Biochemist: The target is a phage protein from Clostridium botulinum, possibly a single domain of it: MSMNADFQVILKKENDKGEIIDKPLTIVCQSKNPARMVDFHCECIGKNGQMLVGTFVEKAVEENLIVSPKNLIEQINESENVIELYAEIMKEVAEFSDNPKRYRLAKETSKLKDKEQSNK

The starting design is a 71-residue minibinder: SLNLREFVERFMRLPRGERAAYAREYMARLREAYRAFPSLSLEANARFVRFLYNNFVGGDAFEPAFRDLFQ

Computed backbone of the complex, before any changes:
């Protein structure tokens, strides 16, 4: 059975005045069964035998490992921090896919801590 | 060699009792390479090996080796 999680990244965008502004973006991913995830990872290995981070993120969108936003690749490539975004998204999706339940628990714990700080 | 395709192919063909040692040998080589020259590709390799270990060897015995990569 699949489960979902979300996380936020910050796009760095240049406005009309030439200023760099932060734009938060929420990314939603869903779990896949372990056998599919083995095949998915293998499809991302380059001809020199290394995992290709850009390919990983692009294929994750194509195959609904990342389910939202559908135009994620376009938004990443329009930003000023493309490489950092690919790295961060790869890390988060890989952590979720490795242990979806632990990832969701860690996110829930973090949200509770943020609420407690806000109420003080 | 740190070729991930070669690693996966051999890992999956090895007898089950030999997979754990082979994965730890790969991680030791990867740790040396990562400490010498950290890269996103090496991090991604490590995460896939951890995934394979957890799903085809099992247990939490690999987690300390994975965490030690980043120290």
């Amino acid at each position: 059975m699949s489960m979902n999680a979300d996380f936020q990244v910050i796009l760095k965008k240049e406005n009309d005045k030439g200023e760099i502004i932060d734009k938060p973006l929420t990314i939603v991913c869903q779990s896949k069964n372990p056998a599919r995830m083995v095949d998915f990872h293998c499809e991302c290995i380059g001809k020199n035998g290394q995992m290709l981070v850009g390919t990983f993120v692009e294929k994750a969108v194509e195959e609904n490992l990342i389910v939202s936003p559908k135009n994620l690749i376009e938004q990443i490539n329009e930003s000023e921090n493309v490489i950092e975004l690919y790295a961060e998204i790869m890390k988060e999706v890989a952590e979720f896919s490795d242990n979806p339940k632990r990832y969701r628990l860690a996110k829930e714990t973090s949200k509770l801590k943020d609420k407690e700080q806000s109420n003080k | 060699s740190l070729n991930l395709r070669e690693f996966v192919e051999r890992f999956m063909r090895l007898p089950r009792g030999e997979r754990a040692a082979y994965a730890r040998e790969y991680m030791a080589r990867l740790r040396e390479a990562y400490r010498a020259f950290p890269s996103l590709s090496l991090e991604a390799n490590a995460r896939f090996v951890r995934f394979l270990y957890n799903n085809f060897v099992g247990g939490d015995a690999f987690e300390p080796a994975f965490r030690d990569l980043f120290q």

Where do they meet?

Structural biologist: All structures and binding effects here are computed predictions, not laboratory measurements. The binder's third helix lies across a largely hydrophobic target patch around Val38, Cys42 and Met51, bordered by charged Lys91, Glu95 and Asp98. Its first helix meets target Ile45 and the following loop. Each variant is built on and compared with the best design so far, the reference.

Biochemist: Does F48N+R50M reduce the binder's hold?

Structural biologist: Yes, the predicted hold drops sharply. In the reference, binder Phe48 nestles against target Val38, His41, Cys42 and Met51, while binder Arg50 forms salt bridges to target Glu95 and Asp98. The variant has no reliable placement, and losing either the ring or the charge could be responsible.

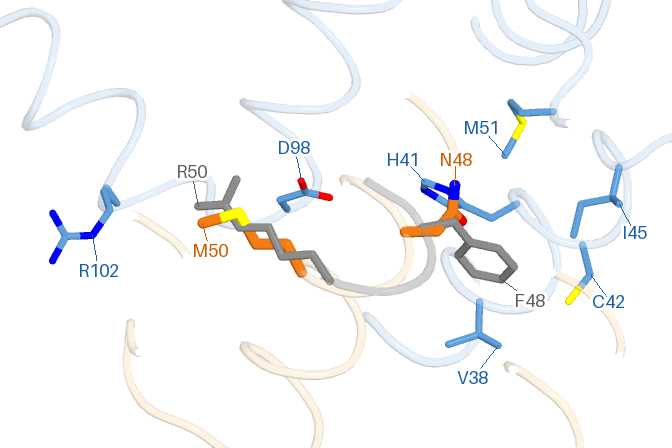
F48N+R50M, with old side chains gray, new ones orange, and target residues, including Val38, Met51 and Asp98, blue. Dashes in these pictures mark polar contacts in a single prediction; the text goes by what most predictions agree on, which may be fewer bonds.

Biochemist: How does A44W+R50N rank against the reference?

Structural biologist: Far below it in predicted binding, with no dependable pose. Binder Ala44 sits against target Met51, where tryptophan may not fit, but the accompanying swap also removes binder Arg50's charge.

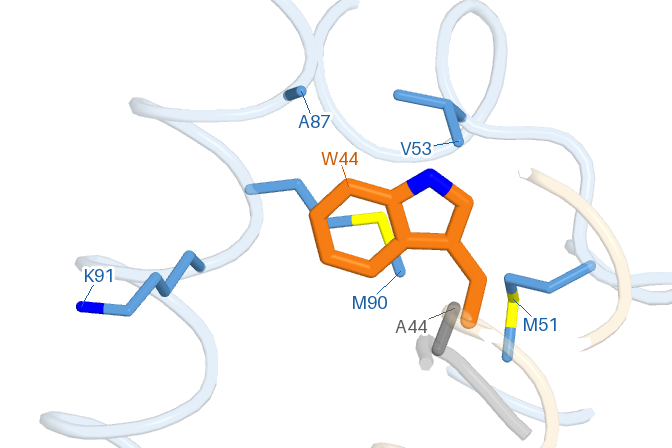
A44W beside target Met51, Ala87 and Met90.

Biochemist: Does E43V improve recognition of the target?

Structural biologist: No, predicted recognition worsens. Glu43, on the binder's third helix, has no consistent target contact in the reference, and the variant's placement is uncertain, so contacts don't explain this.

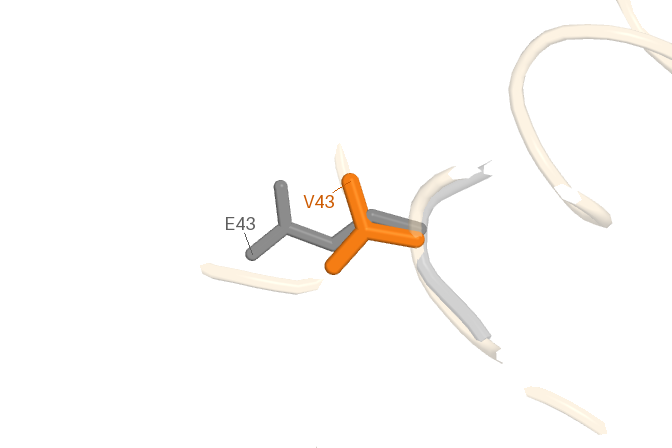
E43V, with no target residue near enough to draw.

Biochemist: Does A44R weaken the hold?

Structural biologist: Yes, the modelled hold is much weaker, and no convincing pose emerges. This swap stands alone, suggesting that the space against target Met51 suits alanine better than a long, charged side chain.

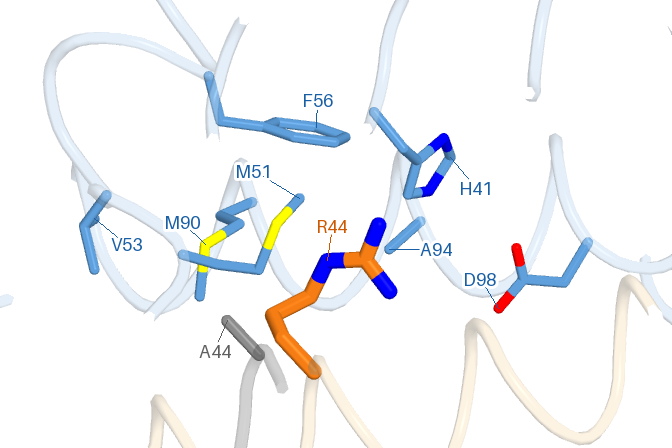
A44R amid target His41, Met51 and Met90.

Biochemist: Where does F51Y rank?

Structural biologist: Above the reference in predicted binding, so it is carried forward. Binder Phe51 touches target Pro34 and Met37; tyrosine keeps Met37 and trades Pro34 for Ser97 and Asp98. Its hydroxyl may suit that polar edge. Binder Asn45 also gains a hydrogen bond to target Gln50.

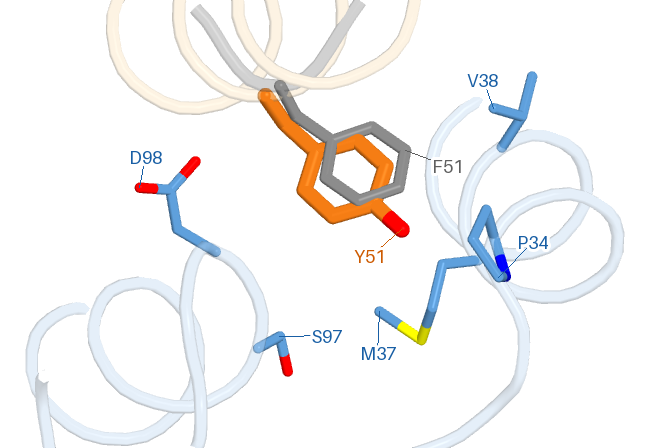
F51Y with target Pro34, Met37, Ser97 and Asp98.

Biochemist: Does F48P confer better recognition?

Structural biologist: No, computed recognition is far worse, with no trustworthy pose. Proline removes the ring that covers the target's hydrophobic patch and probably distorts the binder's third helix too.

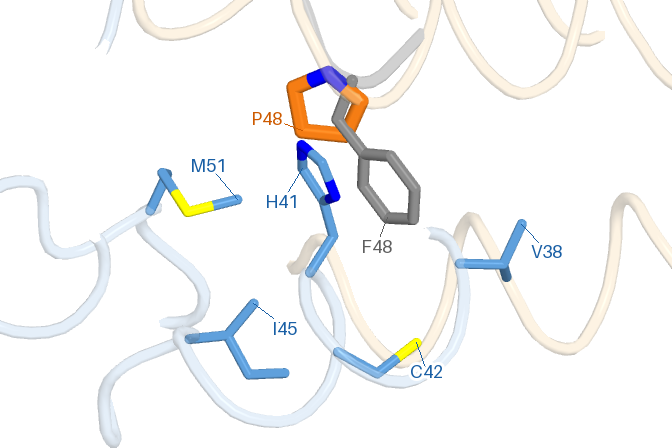
F48P facing target Val38, His41, Cys42 and Met51.

Biochemist: Does N45S loosen the hold?

Structural biologist: No, the predicted hold becomes firmer, and this becomes the reference. Binder Asn45 hydrogen-bonds to target Gln50 and the Met51 backbone, whereas serine only grazes Met51. The contacts don't explain the gain, but evidently a modelled hydrogen bond can be dispensable.

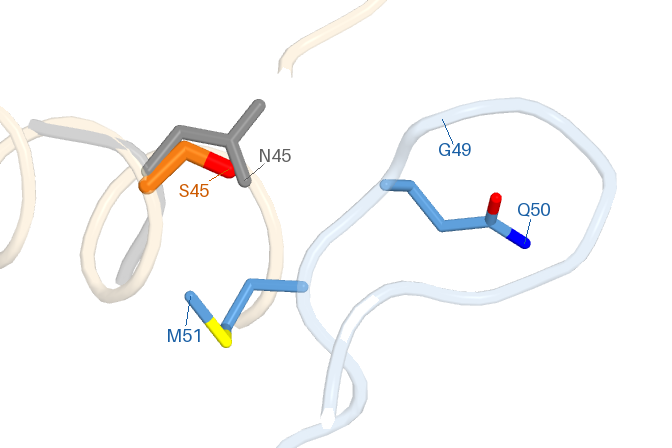
N45S beside target Gly49, Gln50 and Met51.

Biochemist: How does L52I compare with the reference?

Structural biologist: Its predicted binding falls far below. Binder Leu52 skims target Val38, and isoleucine presses closer, but binder Phe48 loses target Val38 and Cys42, and binder Arg47 loses target Ala94. Branching near the backbone may shift the helix, outweighing new contacts near the binder's amino terminus.

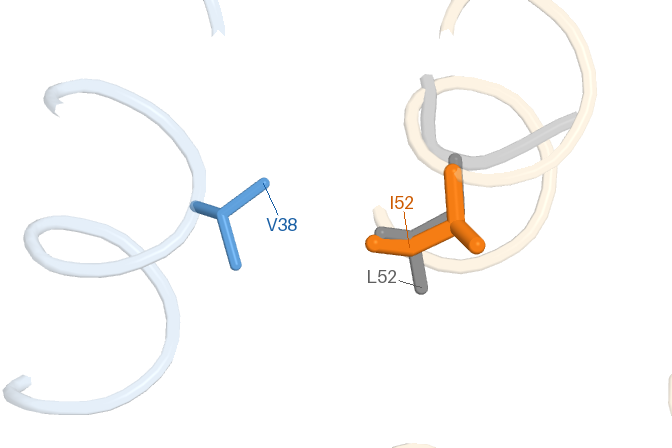
L52I next to target Val38.

Biochemist: Is recognition improved by R5M+R47E?

Structural biologist: No, predicted recognition deteriorates badly, leaving the pose unresolved. In the reference, binder Arg5 rests on target Ile45 and bonds to its backbone, while binder Arg47 pairs with target Glu95. Glutamate could repel Glu95, though neither swap is isolated.

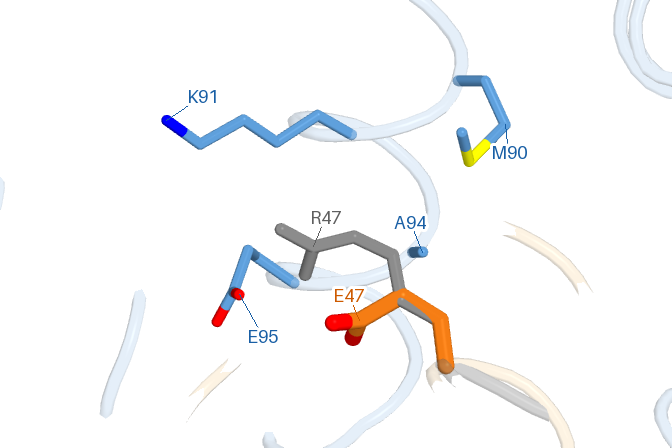
R47E, overlaid on the reference pose, near target Lys91, Ala94 and Glu95.

Biochemist: Does R50V reduce the hold?

Structural biologist: Yes, the predicted reduction is large. Binder Arg50's salt bridge to target Glu95 disappears, and valine scarcely reaches target Asp98. Binder Tyr51 and Leu52 gain contacts without rescuing the variant, so positive charge probably matters beside this acidic pair.

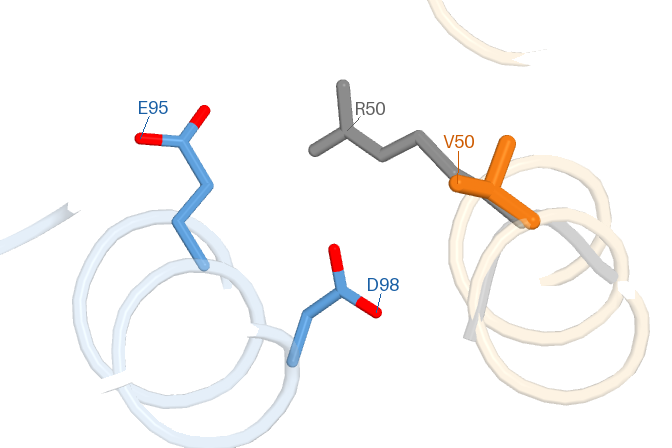
R50V opposite target Glu95 and Asp98.

Biochemist: Where does S41G+F56L stand?

Structural biologist: Far below the reference in modelled binding. Binder Ser41's hydrogen bond to the target Met51 backbone goes, as does binder Phe56's packing against target Pro34 and Val38. Glycine may also destabilize the helix; the effects can't be separated.

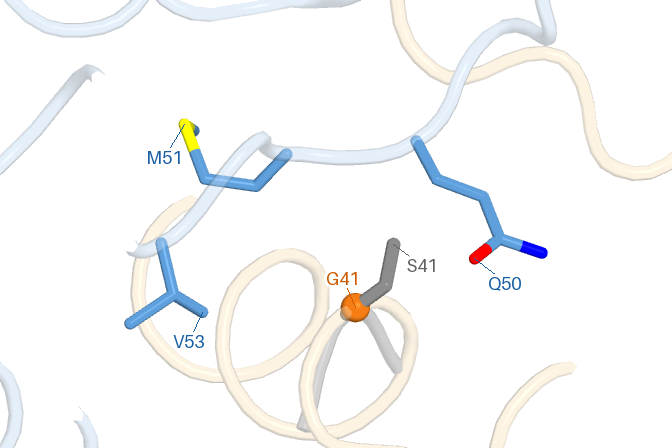
S41G near target Gln50, Met51 and Val53.

Biochemist: Does R47Y+N55H improve recognition?

Structural biologist: Yes, predicted recognition improves, and both swaps join the reference. Binder Tyr47 still lies against target Lys91 and Ala94, though the salt bridge to Glu95 is gone. Where binder Asn55 only brushes target Pro34 and Asp98, histidine settles against both and hydrogen-bonds to the Asp98 backbone. Either ring, or both, may improve the fit.

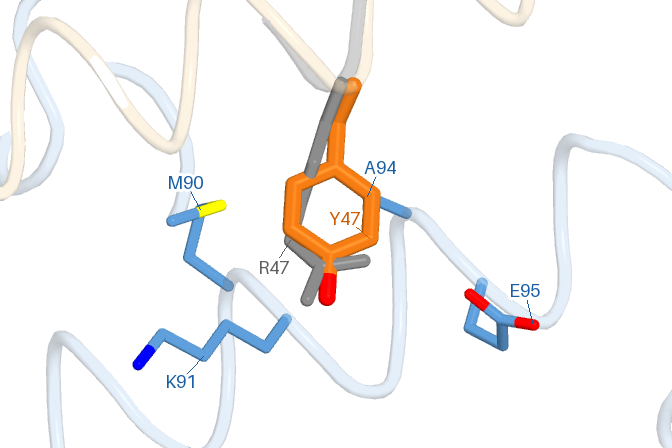
R47Y alongside target Lys91, Ala94 and Glu95.

Biochemist: Does L40P+L69A weaken the hold?

Structural biologist: Yes, the expected hold is reduced. Binder position 40 touches target Ala87 either way, and binder position 69, in the fourth helix, has no regular partner on the target. The contacts offer no explanation; the binder's own fold may suffer.

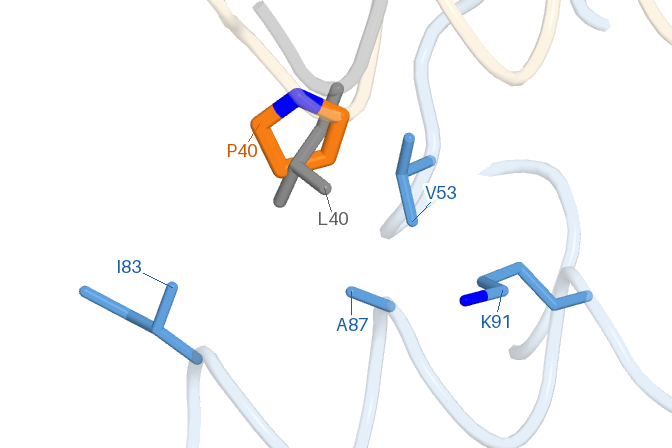
L40P near target Ile83 and Ala87.

Biochemist: How should F48L be ranked?

Structural biologist: Far below the reference in predicted binding. Leucine keeps target His41 and Met51 and picks up Ile45, but loses Val38 and Cys42. Hydrophobicity alone seems insufficient without phenylalanine's broad, flat ring.

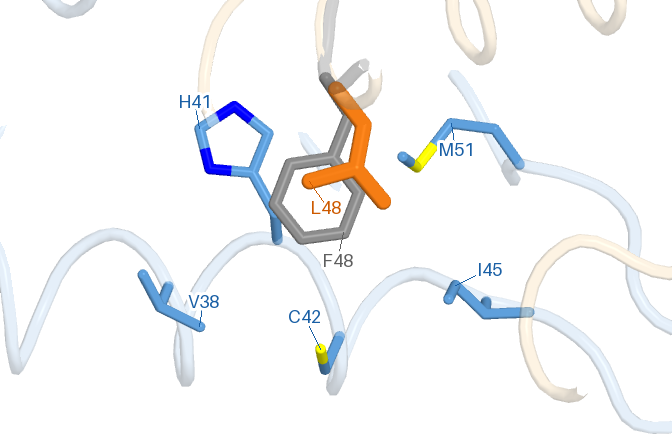
F48L among target Val38, His41, Cys42, Ile45 and Met51.

Biochemist: Does the reversal Y51F improve recognition?

Structural biologist: No, predicted recognition is essentially unaffected, so binder Tyr51 stays. Phenylalanine now retains target Met37, Ser97 and Asp98 and adds Pro34. The hydroxyl appears unnecessary here, so its earlier benefit may depend on the surrounding sequence.

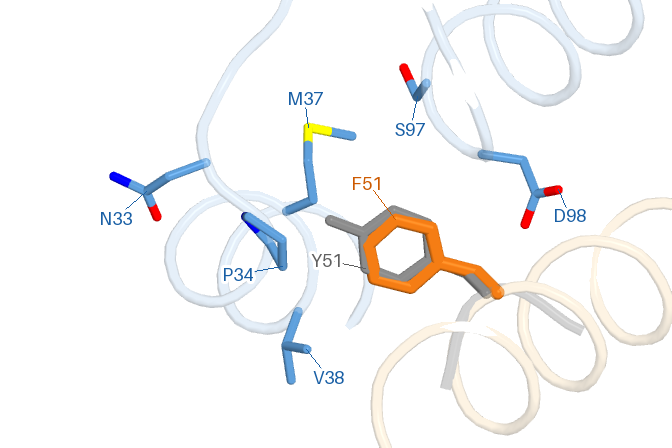
Y51F with target Pro34, Met37, Ser97 and Asp98.

Biochemist: Does Y47H+F48I lessen the hold?

Structural biologist: Yes, the computed hold falls steeply, with no credible placement. Binder Tyr47's fit against target Lys91 and Ala94 may suffer, but the single swaps at binder Phe48 suggest that losing its ring could be enough.

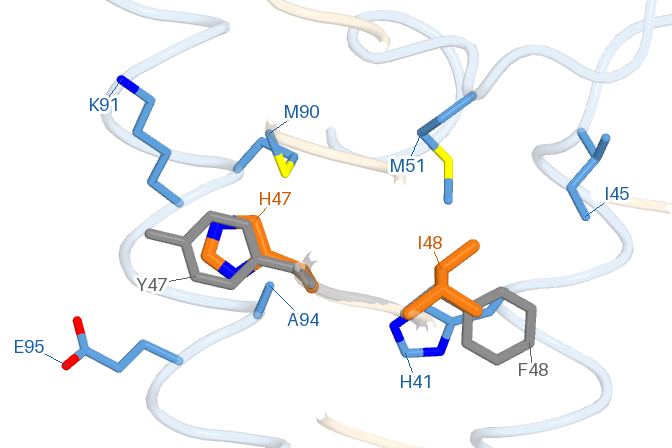
Y47H+F48I facing target His41, Met51, Lys91 and Ala94.

Biochemist: Where does N54H rank?

Structural biologist: About level with the reference in predicted binding, so binder Asn54 remains. Histidine preserves the hydrogen bond to target Asp98 and adds packing there, while binder His55 loses its packing against target Pro34 and Asp98. These changes may cancel.

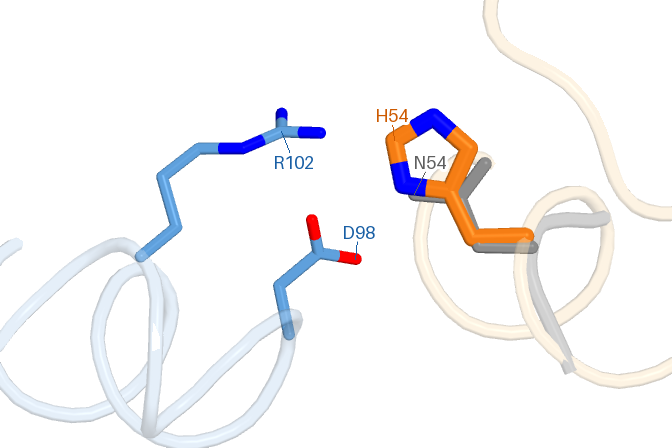
N54H beside target Asp98 and Arg102.

Biochemist: Does L2I confer better recognition?

Structural biologist: No, modelled recognition is about the same, and the swap isn't kept. Either side chain in this binder loop makes only glancing contact with target Gly49, probably too little to matter.

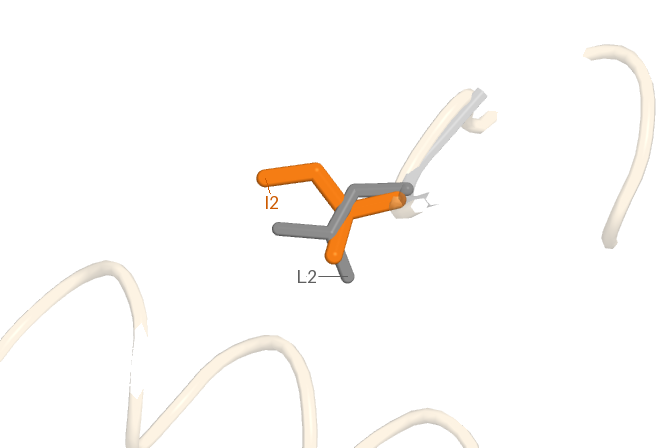
L2I, with no target residue within drawing range.

Biochemist: Does V8I+E63I reduce the hold?

Structural biologist: Yes, the predicted hold is greatly reduced. On the binder's first helix, Ile8 meets target Cys42 more fully than valine does, while binder position 63 still lacks a steady target contact. Despite gains elsewhere, binder His55 loses its packing against target Pro34 and Asp98. The binder may tilt, but neither swap can be singled out.

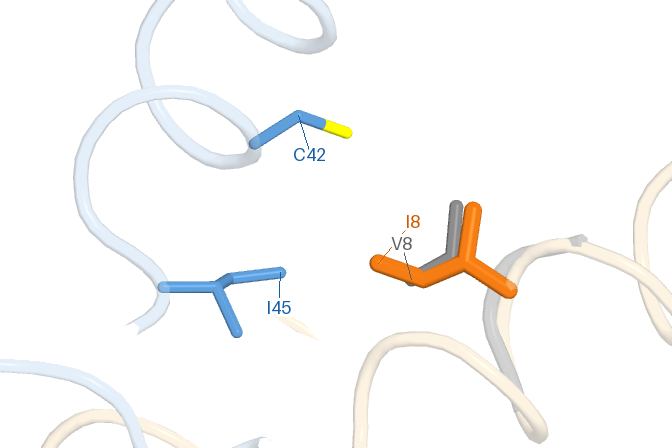
V8I next to target Cys42 and Ile45.

Biochemist: Which design is best overall?

Structural biologist: The one carrying N45S+R47Y+F51Y+N55H, predicted to bind far better than the start, with a confidently modelled interface: SLNLREFVERFMRLPRGERAAYAREYMARLREAYRAFPSLSLEASAYFVRYLYNHFVGGDAFEPAFRDLFQ

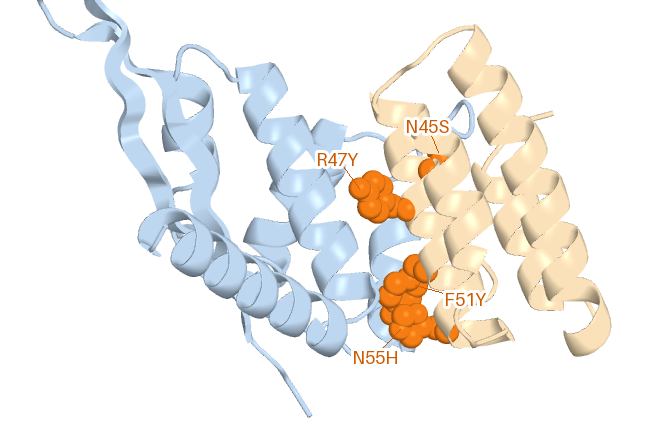
The final complex, with the target pale blue, the binder pale orange, and side chains differing from the start as orange spheres.

Biochemist: What does this target want from a binder?

Structural biologist: The predictions favor a helix centered on binder Phe48, spanning target Val38, His41, Cys42 and Met51. Nearby, they favor a small Ala44, Ser45 and Leu52 on the binder, with its positive Arg50 facing target Glu95 and Asp98. Binder position 51 accepts tyrosine or phenylalanine in the final setting, and Tyr47 and His55 are favored as a pair.

The best model also keeps binder Leu4, Arg5 and Ser41 hydrogen-bonded to the backbone of the target's loop, and binder Phe56 against target Val38, although their individual contributions aren't isolated.

The predictions disfavor replacing binder Phe48, crowding position 44, putting isoleucine at 52 or removing the charge at 50. Extra contacts alone are a poor guide, since several variants gain them and still fall in predicted binding.